The target is a DUF1858 domain-containing protein.

Target sequence: MTVYYTIMGYFPVLRRKMDAEFKRVGFKNIKEKRWFLNKVLGKAPYLSNMSIMEMERVISELQKYNNVSEIE

Starting minibinder: SVISQLEDDIAELKELENNPKATEIIFKIGMASLHSIQYALLQAKGNPKKSKELRKLIKNMQKLLANFKKIPKEAPKLFMKELRKAVKVLKKNQ

Predicted complex (target, then binder):
Amino acid sequence: MTVYYTIMGYFPVLRRKMDAEFKRVGFKNIKEKRWFLNKVLGKAPYLSNMSIMEMERVISELQKYNNVSEIE
Amino acid sequence: SVISQLEDDIAELKELENNPKATEIIFKIGMASLHSIQYALLQAKGNPKKSKELRKLIKNMQKLLANFKKIPKEAPKLFMKELRKAVKVLKKNQ
């Protein structure tokens, strides 16, 4: 597994997990995701510029919901 | 999914394509999207046509990223072009 260690680093893993959680909850586009980032983090960073801690916080908050309609 | 990640990357590059102060973020998006395409290549094992197309796109992205300092104003559009091709390759056999 040596060839792909860079794609198995922690950032790509969290990015995929966060993407999967957004999809599971029902977020459809980047504008909706940015709205939720702002709600949770107080700012809406570009997804590829998020820190590990920011992604972990957003994932944790997404896991509280089964559907985007529950959030409002 | 890799398609969803790439579409998010394209959307963010579109927002930043005319922002001269966003070069660091643009580079980070390029790197993240390259990693996503590389992950898609792992998932395409057993499909030689899809694998060949993804390897070409990976090489193109690697060249763009290696030359990023020379093309910072052009890079967002060039990244978006390659990412749109990657999305097409990935959707072709869904």
């Amino acid at each position: 597994m040596t060839v792909y260690y860079t794609i198995m680093g922690y950032f790509p893993v969290l990015r995929r997990k966060m993407d999967a959680e957004f999809k599971r909850v029902g977020f459809k586009n980047i504008k909706e995701k940015r709205w939720f980032l702002n709600k949770v983090l107080g700012k809406a960073p570009y997804l590829s510029n998020m820190s590990i801690m920011e992604m972990e916080r957003v994932i944790s908050e997404l896991q509280k919901y089964n559907n985007v309609s529950e959030i409002e | 999914s890799v398609i969803s990640q790439l579409e998010d990357d394209i959307a963010e590059l579109k927002e930043l394509e005319n922002n001269p102060k966003a070069t660091e973020i643009i580079f980070k998006i390029g790197m993240a999207s390259l990693h996503s395409i590389q992950y898609a290549l792992l998932q395409a094992k057993g499909n030689p046509k899809k694998s060949k197309e993804l390897r070409k796109l990976i090489k193109n992205m690697q060249k763009l990223l290696a030359n990023f300092k020379k093309i910072p104003k052009e890079a967002p559009k060039l990244f978006m072009k390659e990412l749109r091709k990657a999305v097409k390759v990935l959707k072709k056999n869904q």

All structures and outcomes here are computed predictions, not measurements.

## Trial 1: Position 4

Problem: The binder's S4, in helix 1, hydrogen-bonds to the target's D19. What follows from S to A at position 4?

Solution: The edit is predicted to destabilize the complex. Alanine only grazes D19, and although binder H35 gains contact with target M8, binder A32 loses its backbone hydrogen bond to target R15. The serine hydroxyl probably helps secure this end of the helix.

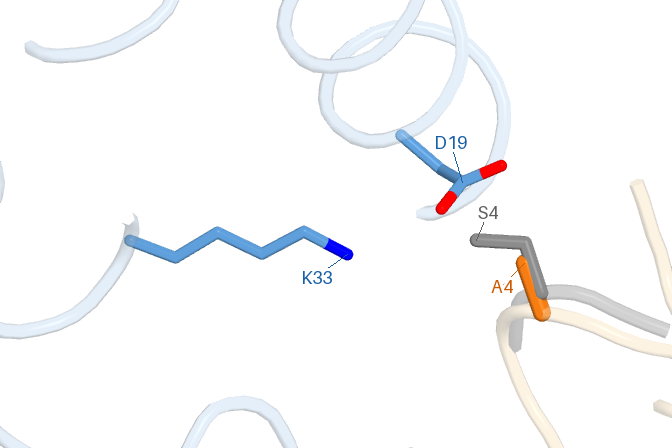
S to A at position 4 beside target D19 and K33, with the old side chain gray, the new one orange and target residues blue. Each close-up shows one of several predicted models, with close polar atoms joined by dashes; the text counts only contacts that most of the models share.

## Trial 2: Position 12

Problem: In helix 1, binder E12 lies against target I30, Y46 and L47, forms a salt bridge with R34 and hydrogen-bonds to the L47 backbone. How does E to V at position 12 fare?

Solution: The calculation strongly disfavors it and finds no reliable binding arrangement. Valine can make neither polar interaction, which is the likely cause.

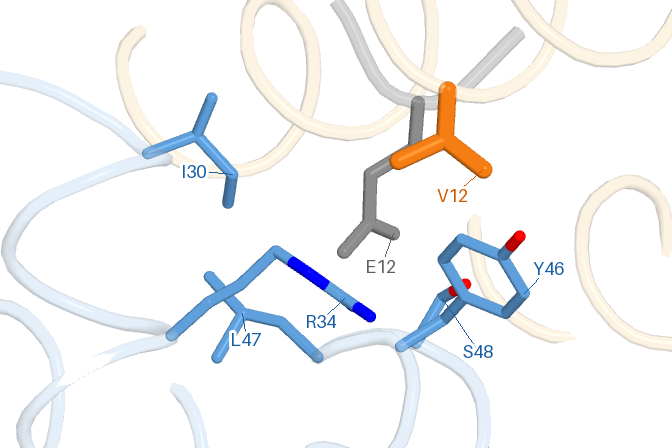
E to V at position 12, with target I30, R34, Y46 and L47.

## Trial 3: Positions 15 and 33

Problem: Binder E15, in helix 1, forms a salt bridge with target R34, while binder S33, in helix 2, brushes target R15. What happens with E to Q at position 15 and S to D at position 33?

Solution: The variant is predicted to bind worse, and its placement is uncertain. Removing a charged partner of R34 may contribute, but the two edits cannot be separated.

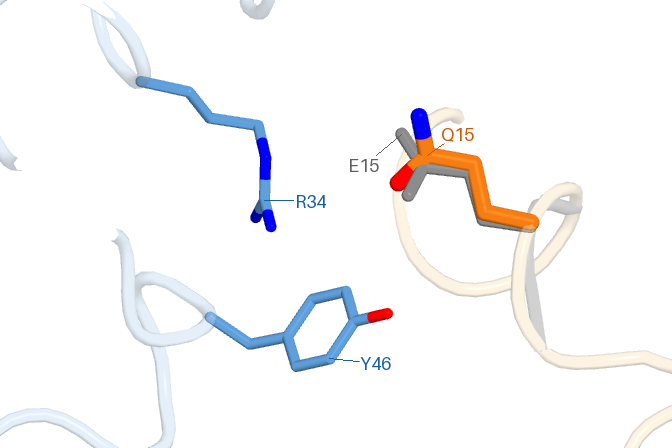
E to Q at position 15, with target R34 and Y46.

## Trial 4: Positions 9, 32 and 35

Problem: Target R15 has a salt bridge with binder D9 and a backbone hydrogen bond with binder A32, while target I7 touches binder H35. What comes of D to I at position 9, A to S at position 32 and H to Q at position 35?

Solution: Together they are predicted to destabilize the complex greatly, leaving no dependable pose. Isoleucine cannot pair with the charge of R15, a plausible cost, though any of the edits may matter.

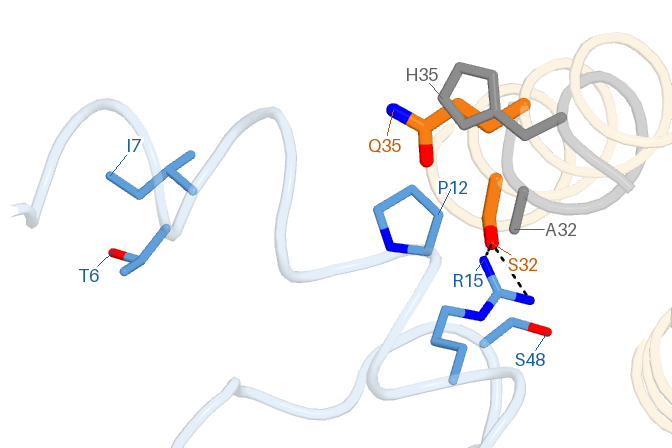
H to Q at position 35 and A to S at position 32, with target I7, P12, R15 and S48.

## Trial 5: Position 32

Problem: Binder A32, in helix 2, engages target R15 through a backbone hydrogen bond. What does A to D at position 32 do?

Solution: This variant is predicted to bind far better and becomes the best design so far. D32 forms a salt bridge with target R15, hydrogen-bonds to S48 and rests against F11 and S48, while binder I29 eases away from S48. A short acidic side chain seems well suited to reaching both the arginine and the serine.

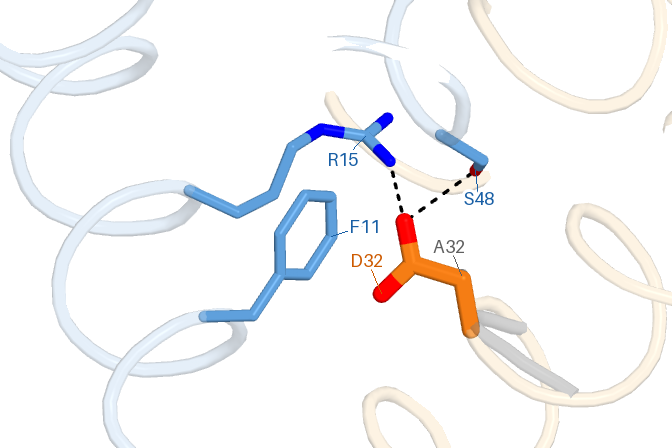
A to D at position 32, with target F11, R15 and S48.

## Trial 6: Position 29

Problem: With D32 carried forward, binder I29 in helix 2 hardly reaches target S48. What is the effect of I to L at position 29?

Solution: A large destabilization is predicted. Leucine settles against S48, but binder D32 loses its salt bridge to target R15. The differently branched side chain may gain its packing at the expense of a more valuable charge pair.

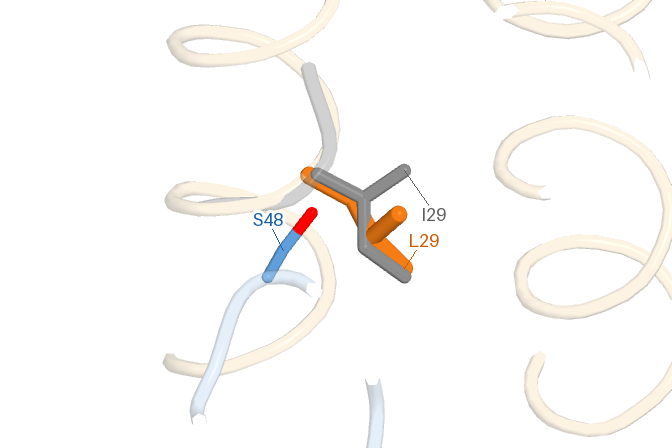
I to L at position 29, with target S48.

## Trial 7: Positions 5 and 39

Problem: Binder Q5, in helix 1, touches target R16 and D19 and has a backbone hydrogen bond to R15. Binder Y39, in helix 2, also touches R16. What about Q to R at position 5 with Y to F at position 39?

Solution: The pair is strongly disfavored by the calculation. F39 still meets R16, and R5 forms a salt bridge with D19 but lies against the positive R15. Hydrogen bonds from binder S1 and S4 to target D19 disappear, as does one from binder E15 to target Y46. Charge repulsion may unsettle helix 1, although the missing tyrosine hydroxyl could also count.

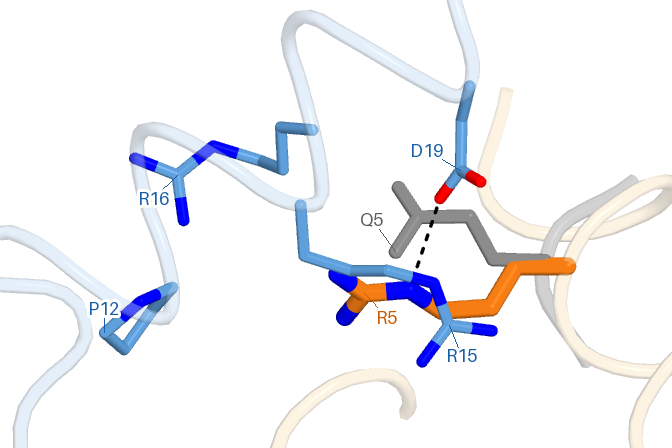
Q to R at position 5, with target P12, R15, R16 and D19.

## Trial 8: Positions 9 and 12

Problem: In helix 1, binder D9 and E12 form salt bridges with target R15 and R34, respectively. How does the complex respond to D to H at position 9 and E to L at position 12?

Solution: Predicted binding is far worse, with no trustworthy placement. Removing both negative charges probably deprives the helix of its anchors on these arginines.

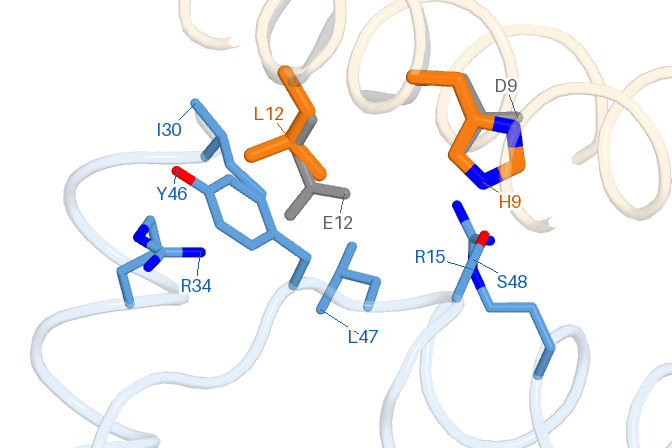
E to L at position 12 and D to H at position 9, overlaid on the earlier design's pose, with target R15, R34 and Y46.

## Trial 9: Position 8

Problem: Binder D8, in helix 1, contacts target I30 and L47 and forms a salt bridge with K33, yet sits near the negative D19. What results from D to M at position 8?

Solution: The edit is predicted to destabilize the complex severely, and no clear pose emerges. The attraction to K33 apparently outweighs any repulsion from D19, and methionine may also be too bulky.

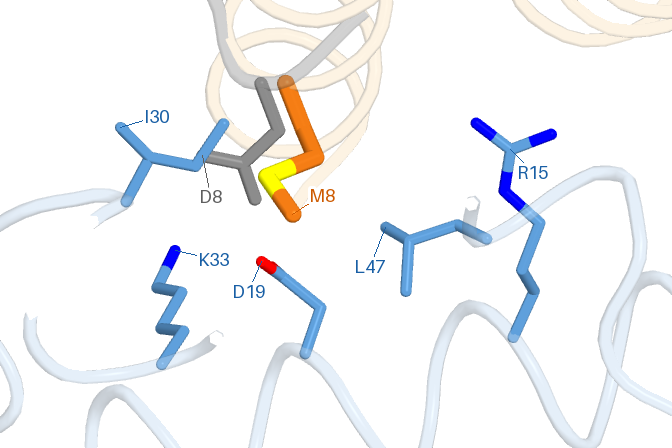
D to M at position 8, with target D19, I30, K33 and L47.

## Trial 10: Position 12

Problem: Binder E12 pairs with target R34 and also reaches I30, Y46 and L47. What does shortening it, E to D at position 12, do?

Solution: Predicted binding is about the same, so E12 stays. Aspartate keeps the R34 salt bridge and the Y46 contact while giving up I30 and L47. Set beside the valine result, this suggests that charge matters more here than reach.

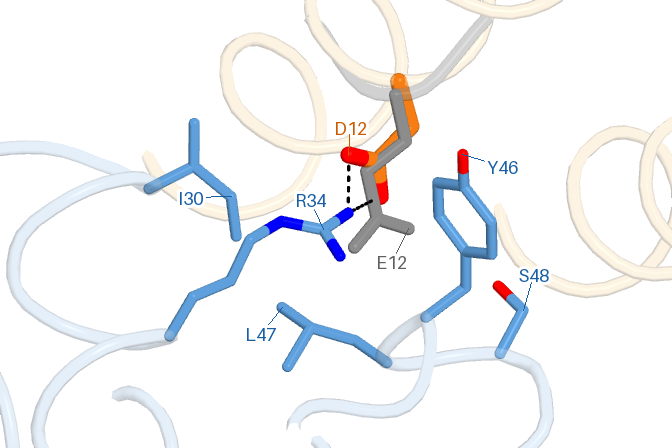
E to D at position 12, with target I30, R34, Y46 and L47.

## Trial 11: Positions 11 and 12

Problem: Binder A11 skims target I30, and neighboring binder E12 pairs with target R34. What if A to K at position 11 accompanies E to D at position 12?

Solution: The calculation heavily disfavors the combination and cannot place it reliably. Since D12 alone is tolerated, suspicion falls on the lysine, by itself or together with D12. Its positive charge may be unwelcome near target K31 and R34.

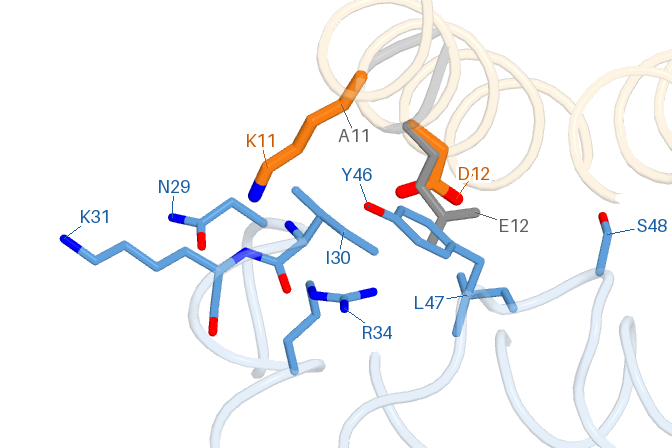
E to D at position 12 and A to K at position 11, overlaid on the earlier design's pose, with target I30, K31 and R34.

## Trial 12: Positions 28 and 39

Problem: In helix 2, binder K28 hydrogen-bonds to target N49, and binder Y39 leans on target R16. How do K to R at position 28 and Y to L at position 39 fare?

Solution: The variant is predicted to bind much worse. R28 makes only glancing contact with target S48 and N49, L39 still touches R16, and binder E12 slips off target I30. The lost hydrogen bond, the lost aromatic ring or both could be responsible.

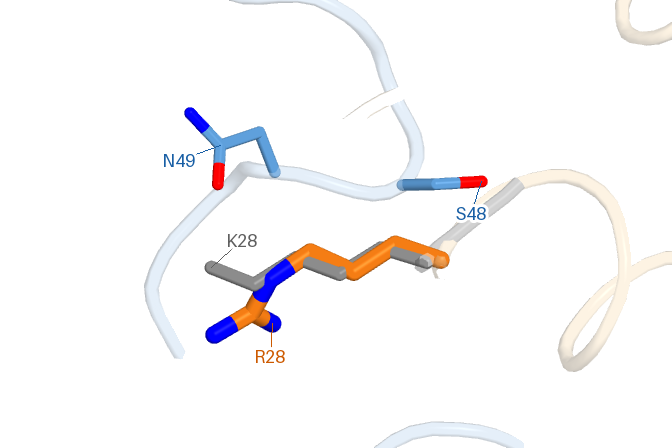
K to R at position 28, with target S48 and N49.

## Trial 13: Position 4

Problem: Binder S4 still hydrogen-bonds to target D19. What comes of S to L at position 4?

Solution: This edit is predicted to destabilize the complex sharply. Leucine reaches target K23, but the hydrogen bonds to D19 from binder positions 1 and 4 vanish, and binder Q5 shifts from target R16 and D19 toward R15. As with alanine, the loss of a small hydrogen-bond donor seems costly.

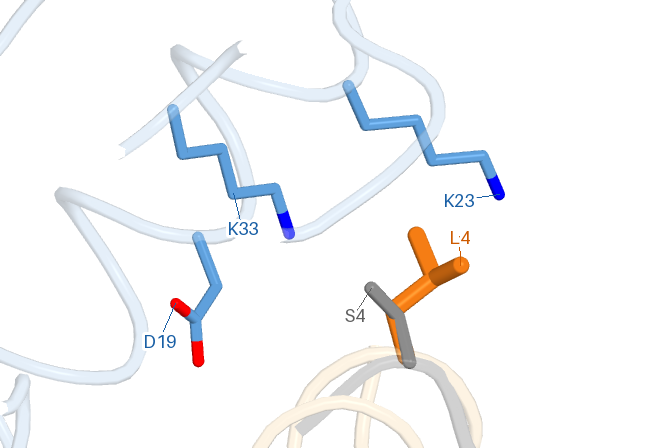
S to L at position 4, with target D19, K23 and K33.

## Trial 14: Positions 12, 32 and 74

Problem: Binder E12 pairs with target R34, binder D32 engages target F11, R15 and S48, and binder E74 in helix 4 has no lasting target contact. What follows from E to D at position 12, D to T at position 32 and E to G at position 74?

Solution: The calculation disfavors this set. D12 retains R34 and target Y46, G74 stays out of contact, and T32 keeps only F11, while binder I29 regains S48. Losing the polar interactions at position 32 is a likely cause, though glycine could also weaken helix 4.

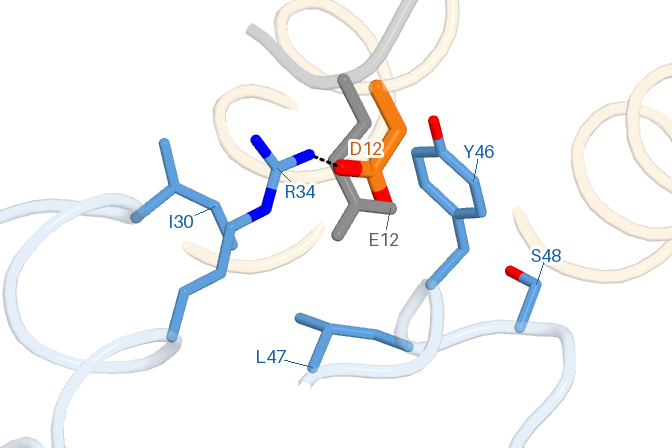
E to D at position 12, with target I30, R34, Y46 and L47.

## Trial 15: Positions 5 and 55

Problem: Binder Q5 touches target R16 and D19, with a backbone hydrogen bond to R15, whereas binder R55 in helix 3 has no persistent target partner. What happens with Q to M at position 5 and R to K at position 55?

Solution: The pair is predicted to stabilize the complex, and both edits enter the best design so far. M5 lies along R15, R16 and D19, while K55 makes no lasting contact. Flexible, uncharged methionine may fit against the arginines without the repulsion that R5 brings, but its contribution is not isolated.

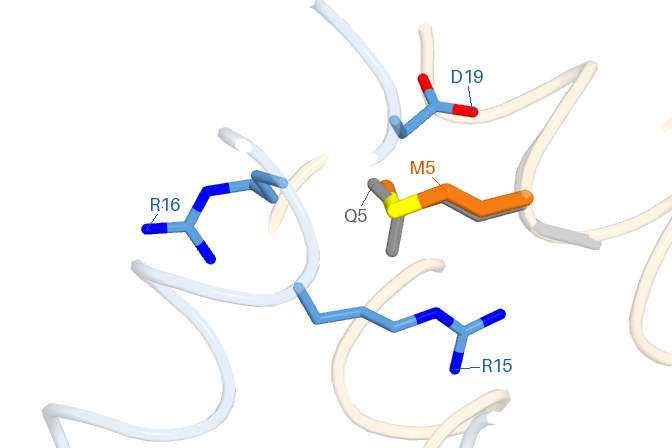
Q to M at position 5, with target R15, R16 and D19.

## Trial 16: Positions 35, 50 and 57

Problem: Binder H35 now just grazes target P12, and binder K50 and L57 in helix 3 lack steady target contacts. What is the effect of H to N at position 35, K to L at position 50 and L to F at position 57?

Solution: The variant is predicted to bind better, so all three edits carry forward. N35 nestles against P12, L50 and F57 remain off the interface, and binder I25 loses contact with target S48 and N49. The smaller asparagine may fit the proline more closely, though indirect effects from helix 3 are also possible.

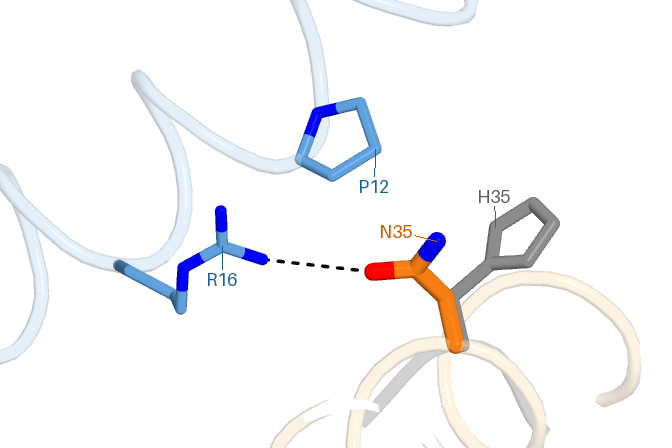
H to N at position 35, with target P12 and R16.

## Trial 17: Position 50

Problem: Binder L50, in helix 3, has no regular contact with the target. What does L to F at position 50 do?

Solution: The calculation is essentially indifferent, and L50 stays. Phenylalanine does not engage the target either, which probably explains the tie.

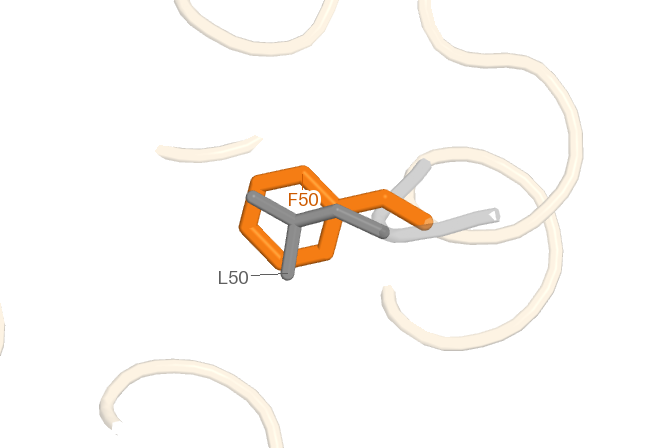
L to F at position 50, with no target residue near enough to draw.

## Trial 18: Positions 8, 25 and 32

Problem: Binder D8 and D32 form salt bridges with target K33 and R15, respectively, and binder I25 in helix 2 touches target Y46. What results from D to A at position 8, I to V at position 25 and D to S at position 32?

Solution: Predicted binding is far worse. On the target, A8 scarcely reaches R15, I30, K33 and L47, V25 touches Y46 and N49, and S32 hydrogen-bonds to R15 and S48. Binder M5 also loses its backbone hydrogen bond to R15. The new contacts probably cannot replace the salt bridges, though no single edit can be blamed.

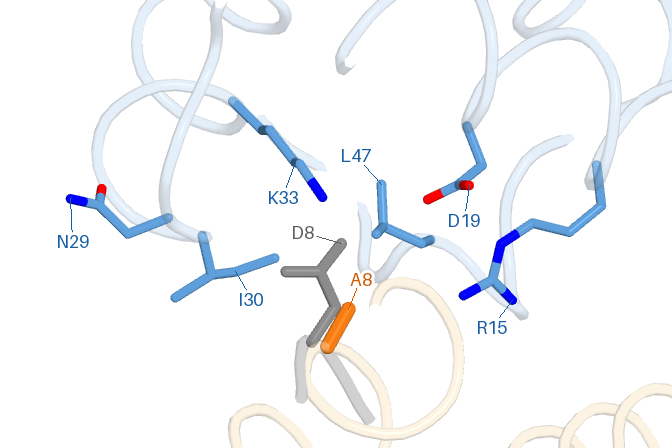
D to A at position 8, with target R15, I30, K33 and L47.

## What this target wants

The best design overall comes from trial 16: SVISMLEDDIAELKELENNPKATEIIFKIGMDSLNSIQYALLQAKGNPKLSKELKKFIKNMQKLLANFKKIPKEAPKLFMKELRKAVKVLKKNQ

It carries M5, D32, N35, L50, K55 and F57. Its interface is confidently modelled, and it is predicted to bind far better than the starting design.

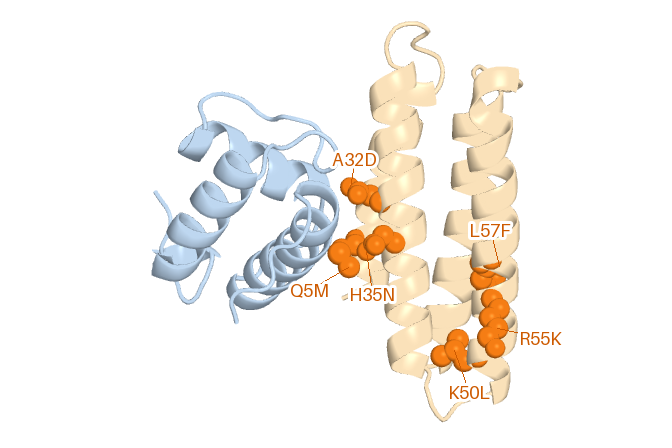
The whole final complex, with the target pale blue, the binder pale orange and side chains that differ from the start as orange spheres.

The predictions favor acidic side chains on binder helices 1 and 2 facing the target's positive residues: D8 for K33, D9 and D32 for R15, and E or D at position 12 for R34. D32 is the only gain traced to a single edit, while the case for D9 rests on combined edits.

Around these charges, the favored binder offers a small hydroxyl at position 4 for target D19 and hydrophobic L16 and I25 for target Y46. With less certainty, the calculation supports uncharged M5 along target R15 and R16, compact N35 against target P12, and keeping binder E15, K28 and Y39 for target Y46, N49 and R16, respectively.

The predictions argue against removing the anchoring acids and, more tentatively, against positive charge at binder positions 5 and 11. They also disfavor new hydrophobic contacts that cost existing hydrogen bonds or salt bridges, as with leucine at binder positions 4 and 29.